# Side-chain swaps in an antibody Fv modelled against an IS110-like transposase domain

The target is the transposase IS110-like N-terminal domain-containing protein from Bacillota, possibly a single domain of it.

Target sequence: MISVGIDVSKGKSTVCILKPYGEIVSKPFNITHTQKDLSELSSMLFRLNDEVKIVMEATGIYHLPVLTYLQEKGFFVSVINPYLMKSYRNEKSAKSQNRQD

Starting heavy and light chains, each numbered sequentially: VH: DVQLQESGPSLVKPSQTLSLTCSVTGDSITSGYLSWIRKFPGNRLEYMGYVYSSGNTYYNPSLKSRISITRDTSKNQYYLDLNSVTTEDTATYYCANRDSYYWGQGTLVTVSA VL: DIVLTQSPATLSVTPGNSVSLSCRASQSVEDYLHWYQQKSHESPRLLIKAASSRASGIPSRFSGSGSGTDFTLSINSVETEDFGMYFCQQMYEPLVTFGGGTKLEIK

Here is the predicted structure of the unmutated complex.
């Protein structure tokens, strides 16, 4: 299973693609919310030829164009409450990374 | 091992909805798409669309106004509905698993008054 | 749409001879190009995956080559069971497309 994290901003997003156990498929990269960039993203994910699960945070209305586009291409997209995502990340970090903060 | 078999009516009247079922046996399709593909008289193949394991779909833009692909996970069955058919929709219809590149045996559907 | 153009449309061959079938893509599909065989009254059978990887159970007389836009399916020493239709397919983008096919027939 391929995991895709999308950090959505106004007009652009940062994408990270991981295989199981944290193996990086590509370095993080930026996209704009244009038809061209969203089409290229969806084709790249399609070519991975494996189950893809996409996670993005709700960011008011800015995530909706990206969400809608990927769902229309058949991808499974989870939209996560930012508070829940912060809690989830903090729990994993405390267990696995021995954070200094 | 995954096996695919198409079923449904072989004759449909113009303006009606063509409805087909793909029955999947063996291991369930968990990581790939179930696709519908049709072959016209004259051997032209057309990719119609797919449904992802989540239930999300992609449709060929040329069919988007008329097509619906759905699934029933409890029955391990996938469905094709094509609305408002014409004689141009006469074809052999296949379901196919993307991950294994396996196709069902196909079912001929004739659209005729 | 990515258009796949197969040539020739029909290829007549005497069993024992070798042939090559062409598939050209309107834009690069890298190696996301697959070859299928379809005999009369059968479903398509995968021959070659990813331009050059023979599928399980496919005889070694079948081979694929090419990348980008120009692809070839080669059949060395054609056997009588090889007659039928051959299709290329790209899976580079979500709108999957097929070539028009090449009919391989006995001369």
């Amino acid at each position: 299973m391929i995991s895709v994290g999308i950090d959505v901003s106004k007009g652009k997003s940062t994408v990270c693609i991981l295989k199981p156990y944290g193996e990086i498929v590509s370095k993080p990269f930026n996209i704009t919310h244009t038809q061209k960039d969203l089409s290229e993203l969806s084709s790249m994910l399609f070519r991975l030829n494996d189950e893809v699960k996409i996670v993005m945070e709700a960011t008011g209305i800015y995530h909706l164009p990206v969400l809608t586009y990927l769902q229309e291409k058949g991808f499974f997209v989870s939209v996560i409450n930012p508070y829940l995502m912060k809690s989830y990340r903090n729990e994993k970090s405390a267990k696995s990374q021995n954070r200094q903060d | 091992d995954v096996q695919l078999q198409e079923s449904g009516p072989s004759l449909v009247k113009p303006s009606q909805t063509l409805s087909l079922t793909c029955s999947v046996t063996g291991d369930s399709i968990t990581s790939g798409y179930l696709s519908w593909i049709r072959k016209f008289p004259g051997n032209r193949l057309e990719y119609m669309g797919y449904v992802y394991s989540s239930g999300n779909t992609y449709y060929n833009p040329s069919l988007k106004s008329r097509i619906s692909i759905t699934r029933d996970t409890s029955k391990n069955q996938y469905y094709l509905d094509l609305n408002s058919v014409t004689t141009e929709d006469t074809a052999t219809y296949y379901c196919a698993n993307r991950d294994s590149y396996y196709w069902g045996q196909g079912t001929l559907v004739t659209v005729s008054a | 749409d990515i258009v796949l153009t197969q040539s020739p449309a029909t290829l007549s061959v005497t069993p024992g001879n070798s042939v090559s079938l062409s598939c050209r893509a309107s834009q690069s599909v890298e190696d996301y190009l697959h070859w299928y065989q379809q005999k009369s009254h059968e479903s398509p059978r995968l021959l070659i995956k990813a331009a050059s990887s023979r599928a399980s159970g496919i005889p070694s007389r079948f081979s694929g080559s090419g990348s980008g836009t120009d692809f070839t399916l080669s059949i060395n020493s054609v056997e009588t069971e090889d007659f039928g239709m051959y299709f290329c397919q790209q899976m580079y983008e979500p709108l999957v497309t097929f070539g028009g096919g090449t009919k391989l027939e006995i001369k």

All structures here are computed, and every outcome comes from comparing predicted interfaces rather than from measurement.

## Trial 1: heavy Y52R + heavy S100F

With heavy Y52R + heavy S100F, predicted binding is stronger. In CDR-H2, Y52 lies against target E51 and F76 and hydrogen-bonds to the V52 backbone. R52 instead bonds to the target G74 backbone and rests on F75, while heavy R98 gains a salt bridge to target D50. Heavy position 100, in CDR-H3, makes no lasting contact before or after. Arginine's long hydrogen-bond donor may suit the exposed loop backbone, but neither swap is tested alone. Both enter the running best.

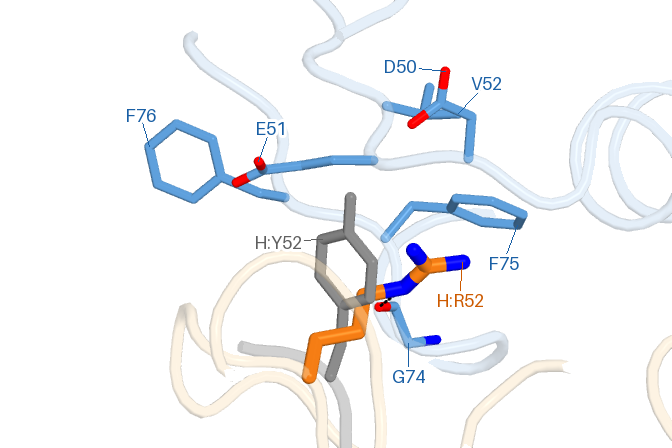
Heavy Y52R near target D50, E51, V52, G74, F75 and F76, with the old side chain gray, the new one orange and target residues blue. Here and below, any dashes link polar atoms that lie close in one sampled model; the text follows the consensus of the predictions, so the two can differ.

## Trial 2: light Y92K + light P94K

Light Y92K + light P94K produces a large predicted loss. In CDR-L3, Y92 lies against target R47 and bonds to it through its own backbone, while P94 covers target S43 and F46. The variant cannot be placed reliably. The lysines may bring unwelcome positive charge near R47 and fit this helix less well than the rings do.

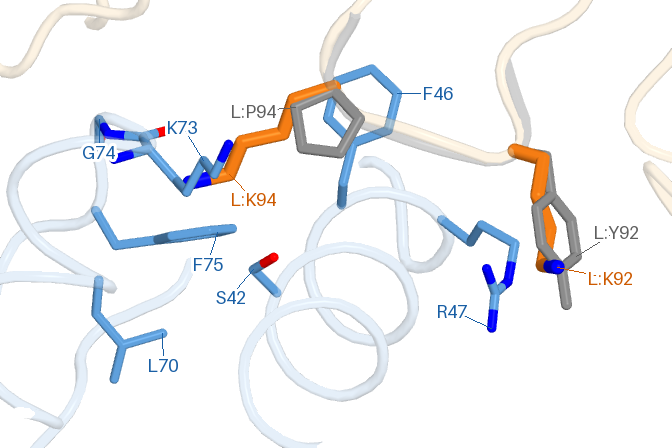
Light Y92K + light P94K overlaid on the earlier pose, near target S42, F46, R47 and K73.

## Trial 3: heavy R52K + light P94N

Heavy R52K + light P94N is expected to hurt severely. Heavy R52 normally engages target G74 and F75, and light P94 meets target S43 and F46, but no dependable binding geometry emerges for this variant. Lysine offers fewer hydrogen-bonding options than arginine, and asparagine lacks proline's rigid, nonpolar ring. Either could be responsible.

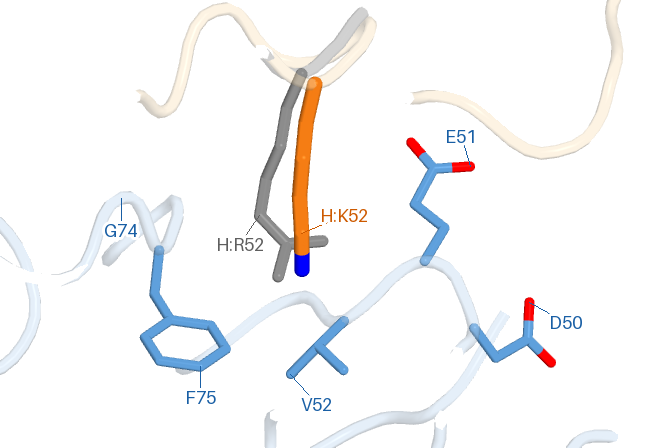
Heavy R52K superimposed on the earlier pose, beside target D50, E51, V52, G74 and F75.

## Trial 4: heavy Y58F

Heavy Y58F leaves predicted binding essentially unchanged. Both rings sit against target K73 from CDR-H2, suggesting that the tyrosine hydroxyl adds little. Heavy R98 loses contact with target N49 at no evident cost. The running best keeps Y58.

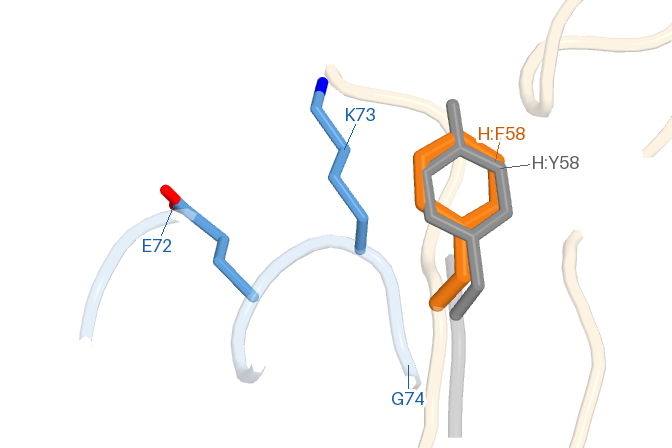
Heavy Y58F beside target E72, K73 and G74.

## Trial 5: heavy Y58R

Heavy Y58R is computed to be highly unfavorable. The Y58 ring lies along target K73, whereas the arginine variant has no trustworthy placement. Since phenylalanine is tolerated, repulsion from K73 or loss of the aromatic surface is a plausible cause.

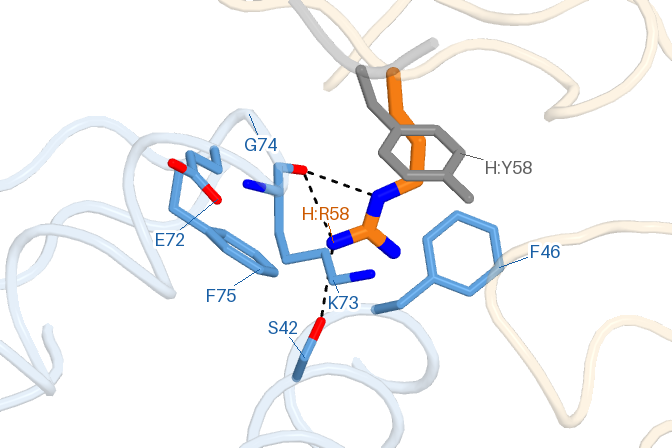
Heavy Y58R with target F46, E72, K73, G74 and F75.

## Trial 6: heavy R98K

Heavy R98K gives a predicted gain. In CDR-H3, R98 contacts target N49, bonds to its backbone and forms a salt bridge with target D50, while K98 only grazes N49. These reduced contacts do not explain the gain, although they suggest that the salt bridge is dispensable. K98 joins the running best.

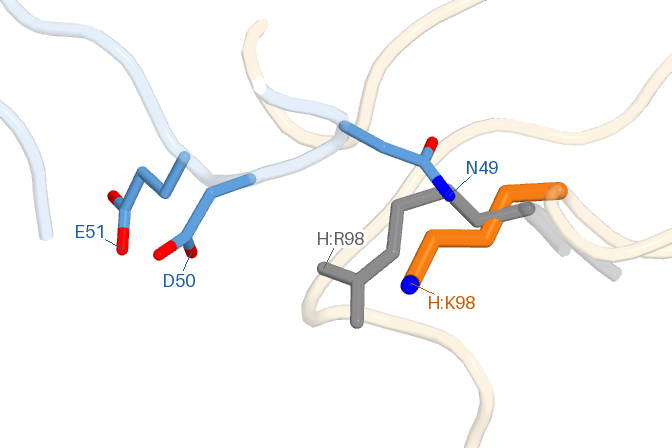
Heavy R98K next to target N49, D50 and E51.

## Trial 7: light Y32E

Predicted binding is much weaker with light Y32E. Y32, in CDR-L1, rests against target R47, and the glutamate variant yields no reliable complex. An acid might seem a natural partner for arginine, but R47 apparently does better against a broad aromatic face.

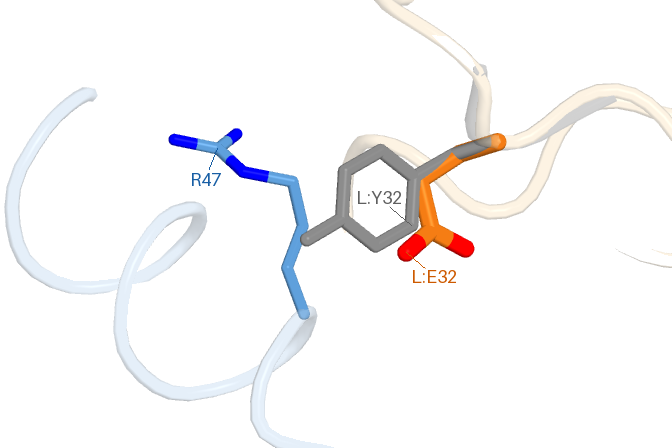
Light Y32E overlaid on the earlier pose, beside target R47.

## Trial 8: heavy T57A

Heavy T57A is expected to help. T57, in CDR-H2, makes a backbone-to-backbone hydrogen bond with target G74, whereas A57 only brushes target Q71 through G74. The contacts offer no clear reason for the improvement, though a smaller side chain may let the loop settle differently. A57 is carried forward.

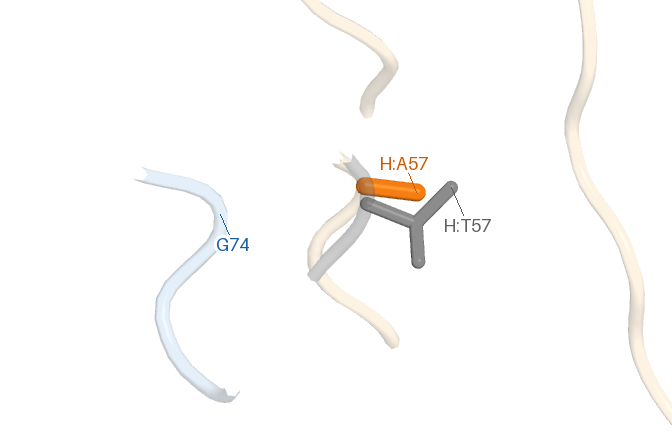
Heavy T57A near target G74.

## Trial 9: heavy T30S + light E93V

The pair heavy T30S + light E93V brings a large predicted loss. Heavy T30, in CDR-H1, has no persistent target contact, and light E93, in CDR-L3, only skims target S43 and F46. The variant's placement is uncertain, and this trial alone cannot separate the swaps.

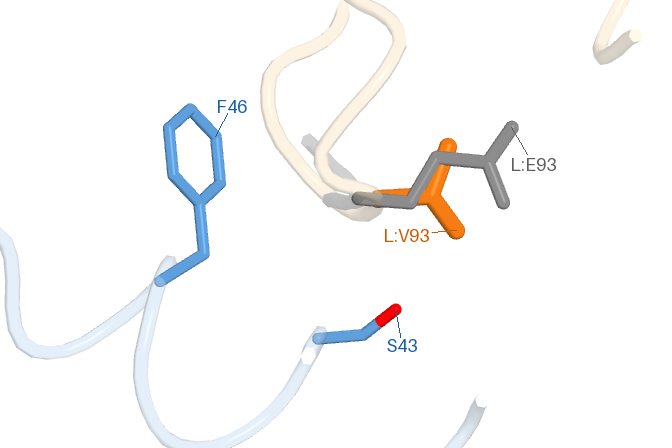
Light E93V superimposed on the earlier pose, near target S43 and F46.

## Trial 10: light E93V

On its own, light E93V is also computed to be strongly unfavorable, enough to account for the previous loss. Again the complex cannot be modelled with confidence. The faint contacts of E93 with target S43 and F46 do not explain this. Its charge may complement nearby target R47, or the branched valine may disturb CDR-L3.

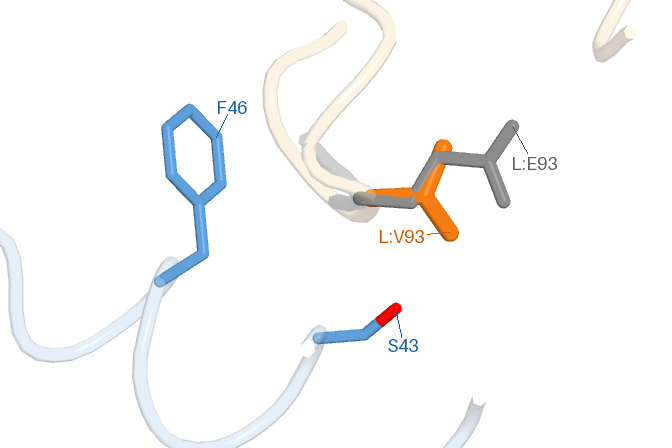
Light E93V alone, overlaid on the earlier pose with target S43 and F46.

## Trial 11: heavy S54L + heavy N56G

Heavy S54L + heavy N56G makes no appreciable predicted difference. In CDR-H2, L54 keeps serine's contact with target F76 and also reaches target K53. N56 lies across target G74, F75 and F76 and bonds to the F75 backbone, but G56 scarcely meets G74. Heavy R52 also loses its bond to G74. Leucine's added surface may offset these losses. Neither swap is kept.

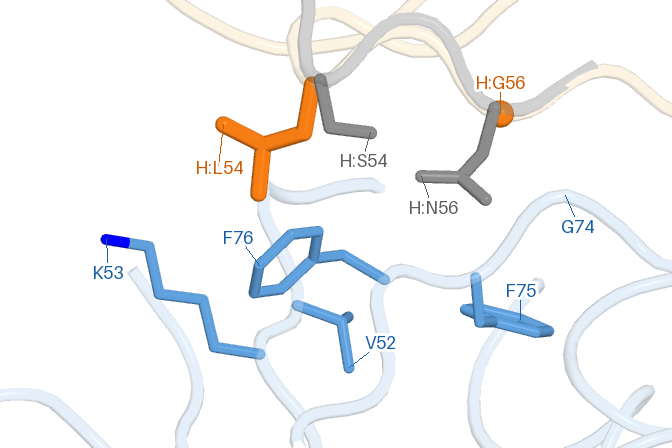
Heavy S54L + heavy N56G with target V52, K53, G74, F75 and F76.

## Trial 12: heavy T30S

Heavy T30S alone is computed to be neutral. Neither threonine nor serine maintains contact with the target, which fits light E93V driving the loss in trial 9. T30 stays in the running best.

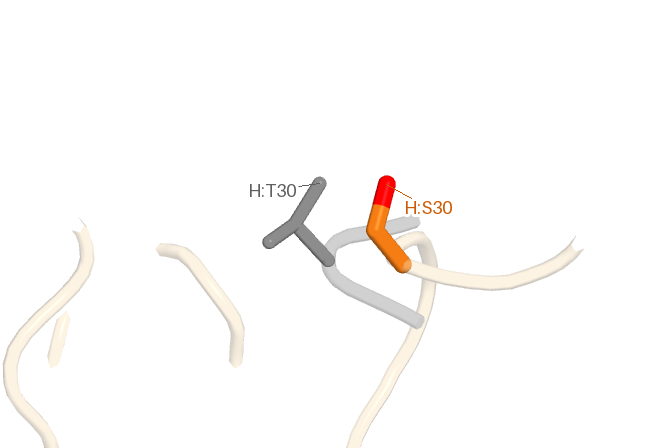
Heavy T30S, with no target residue close enough to be drawn.

## Trial 13: light Y32D + light Y92Q

Light Y32D + light Y92Q is expected to hurt greatly. Both tyrosines lie against target R47, and with both replaced the Fv finds no convincing position. As with Y32E, polar groups seem a poor substitute for rings here, although the share of each swap is unknown.

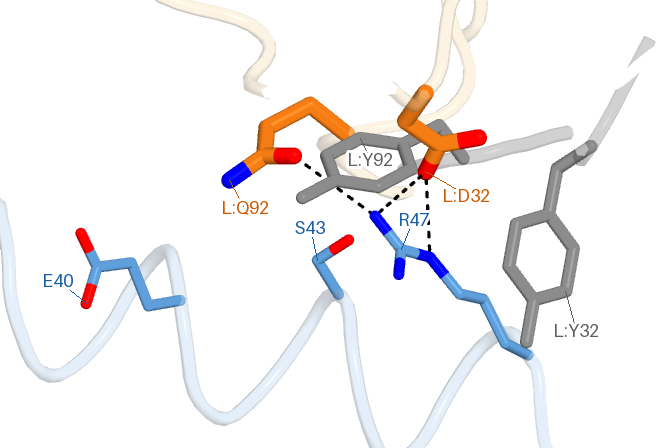
Light Y32D + light Y92Q near target E40, S43 and R47.

## Trial 14: heavy Y58L + light Y32F

With heavy Y58L + light Y32F, predicted binding is weaker. Heavy L58 still meets target K73, light F32 still meets target R47, and light P94 gains contact with target S42. However, heavy Y33 loses its hydrogen bond to target N49, and heavy N56 loses its bond to the target F75 backbone and its contact with F76. The Fv may sit slightly differently, owing to either swap or both.

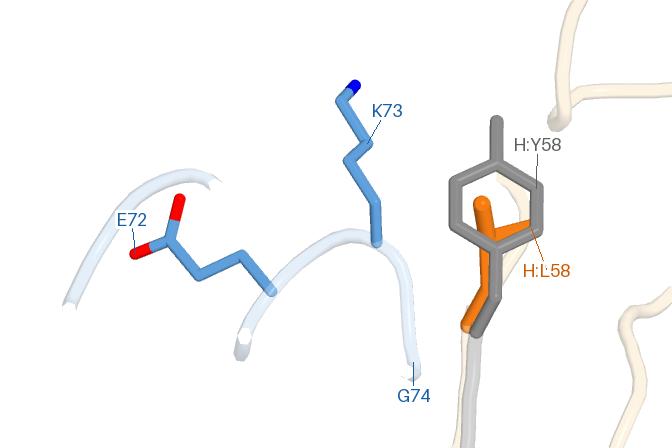
Heavy Y58L beside target E72, K73 and G74.

## Trial 15: heavy Y50H + heavy N56H

Heavy Y50H + heavy N56H results in a predicted loss. In CDR-H2, Y50 covers target F46 and G74 and bonds to the K73 backbone, while the shorter H50 hardly reaches F46. H56 retains target F76 but gives up G74 and F75, including the backbone bond. The histidines probably match this surface less well, though their effects are not separated.

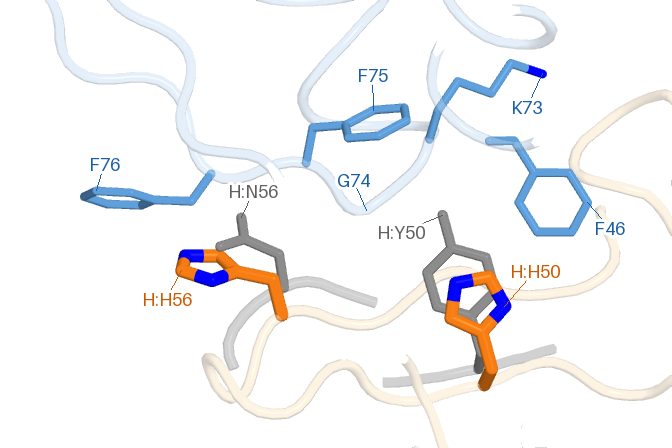
Heavy Y50H + heavy N56H with target F46, K73, G74, F75 and F76.

## The overall best design

The best design comes from trial 8 and carries heavy Y52R + T57A + R98K + S100F, with the light chain unchanged. Its predicted binding is far stronger than that of the start, and its modelled interface is moderately confident.

Final sequences: VH: DVQLQESGPSLVKPSQTLSLTCSVTGDSITSGYLSWIRKFPGNRLEYMGYVRSSGNAYYNPSLKSRISITRDTSKNQYYLDLNSVTTEDTATYYCANKDFYYWGQGTLVTVSA VL: DIVLTQSPATLSVTPGNSVSLSCRASQSVEDYLHWYQQKSHESPRLLIKAASSRASGIPSRFSGSGSGTDFTLSINSVETEDFGMYFCQQMYEPLVTFGGGTKLEIK

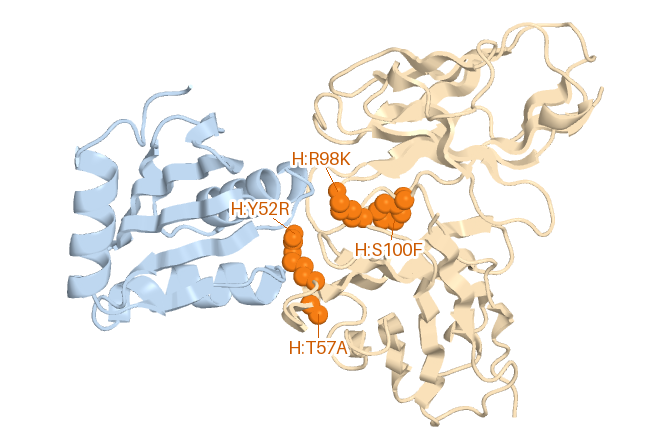
The whole final complex, with the target pale blue, the binder pale orange and side chains that differ from the start as orange spheres.

## What the predictions favor against this target

On the target helix, the predictions favor a largely nonpolar pocket for F46, built from heavy Y33 and Y50 and light M91, P94 and V96. They favor aromatic rings at light 32 and 92 against target R47, with glutamate retained at light 93. Target K73 suits a ring at heavy 58, either tyrosine or phenylalanine, and heavy K64 pairs with target E72.

The target loops are met by side chains that hydrogen-bond to backbone. Heavy Y50 reaches target K73, heavy R52 reaches D50 and G74, and heavy N56 reaches F75, although N56G is tolerated alongside S54L. In the final model, heavy Y33, K98 and D99 all bond to target N49. Lysine is preferred to arginine at heavy 98, and alanine to threonine at heavy 57.

The clearest swaps to avoid are heavy Y58R, light Y32E and light E93V. Replacing light Y92 or P94, or putting histidines at heavy 50 and 56, also looks unfavorable in the predictions, though only on the evidence of paired swaps.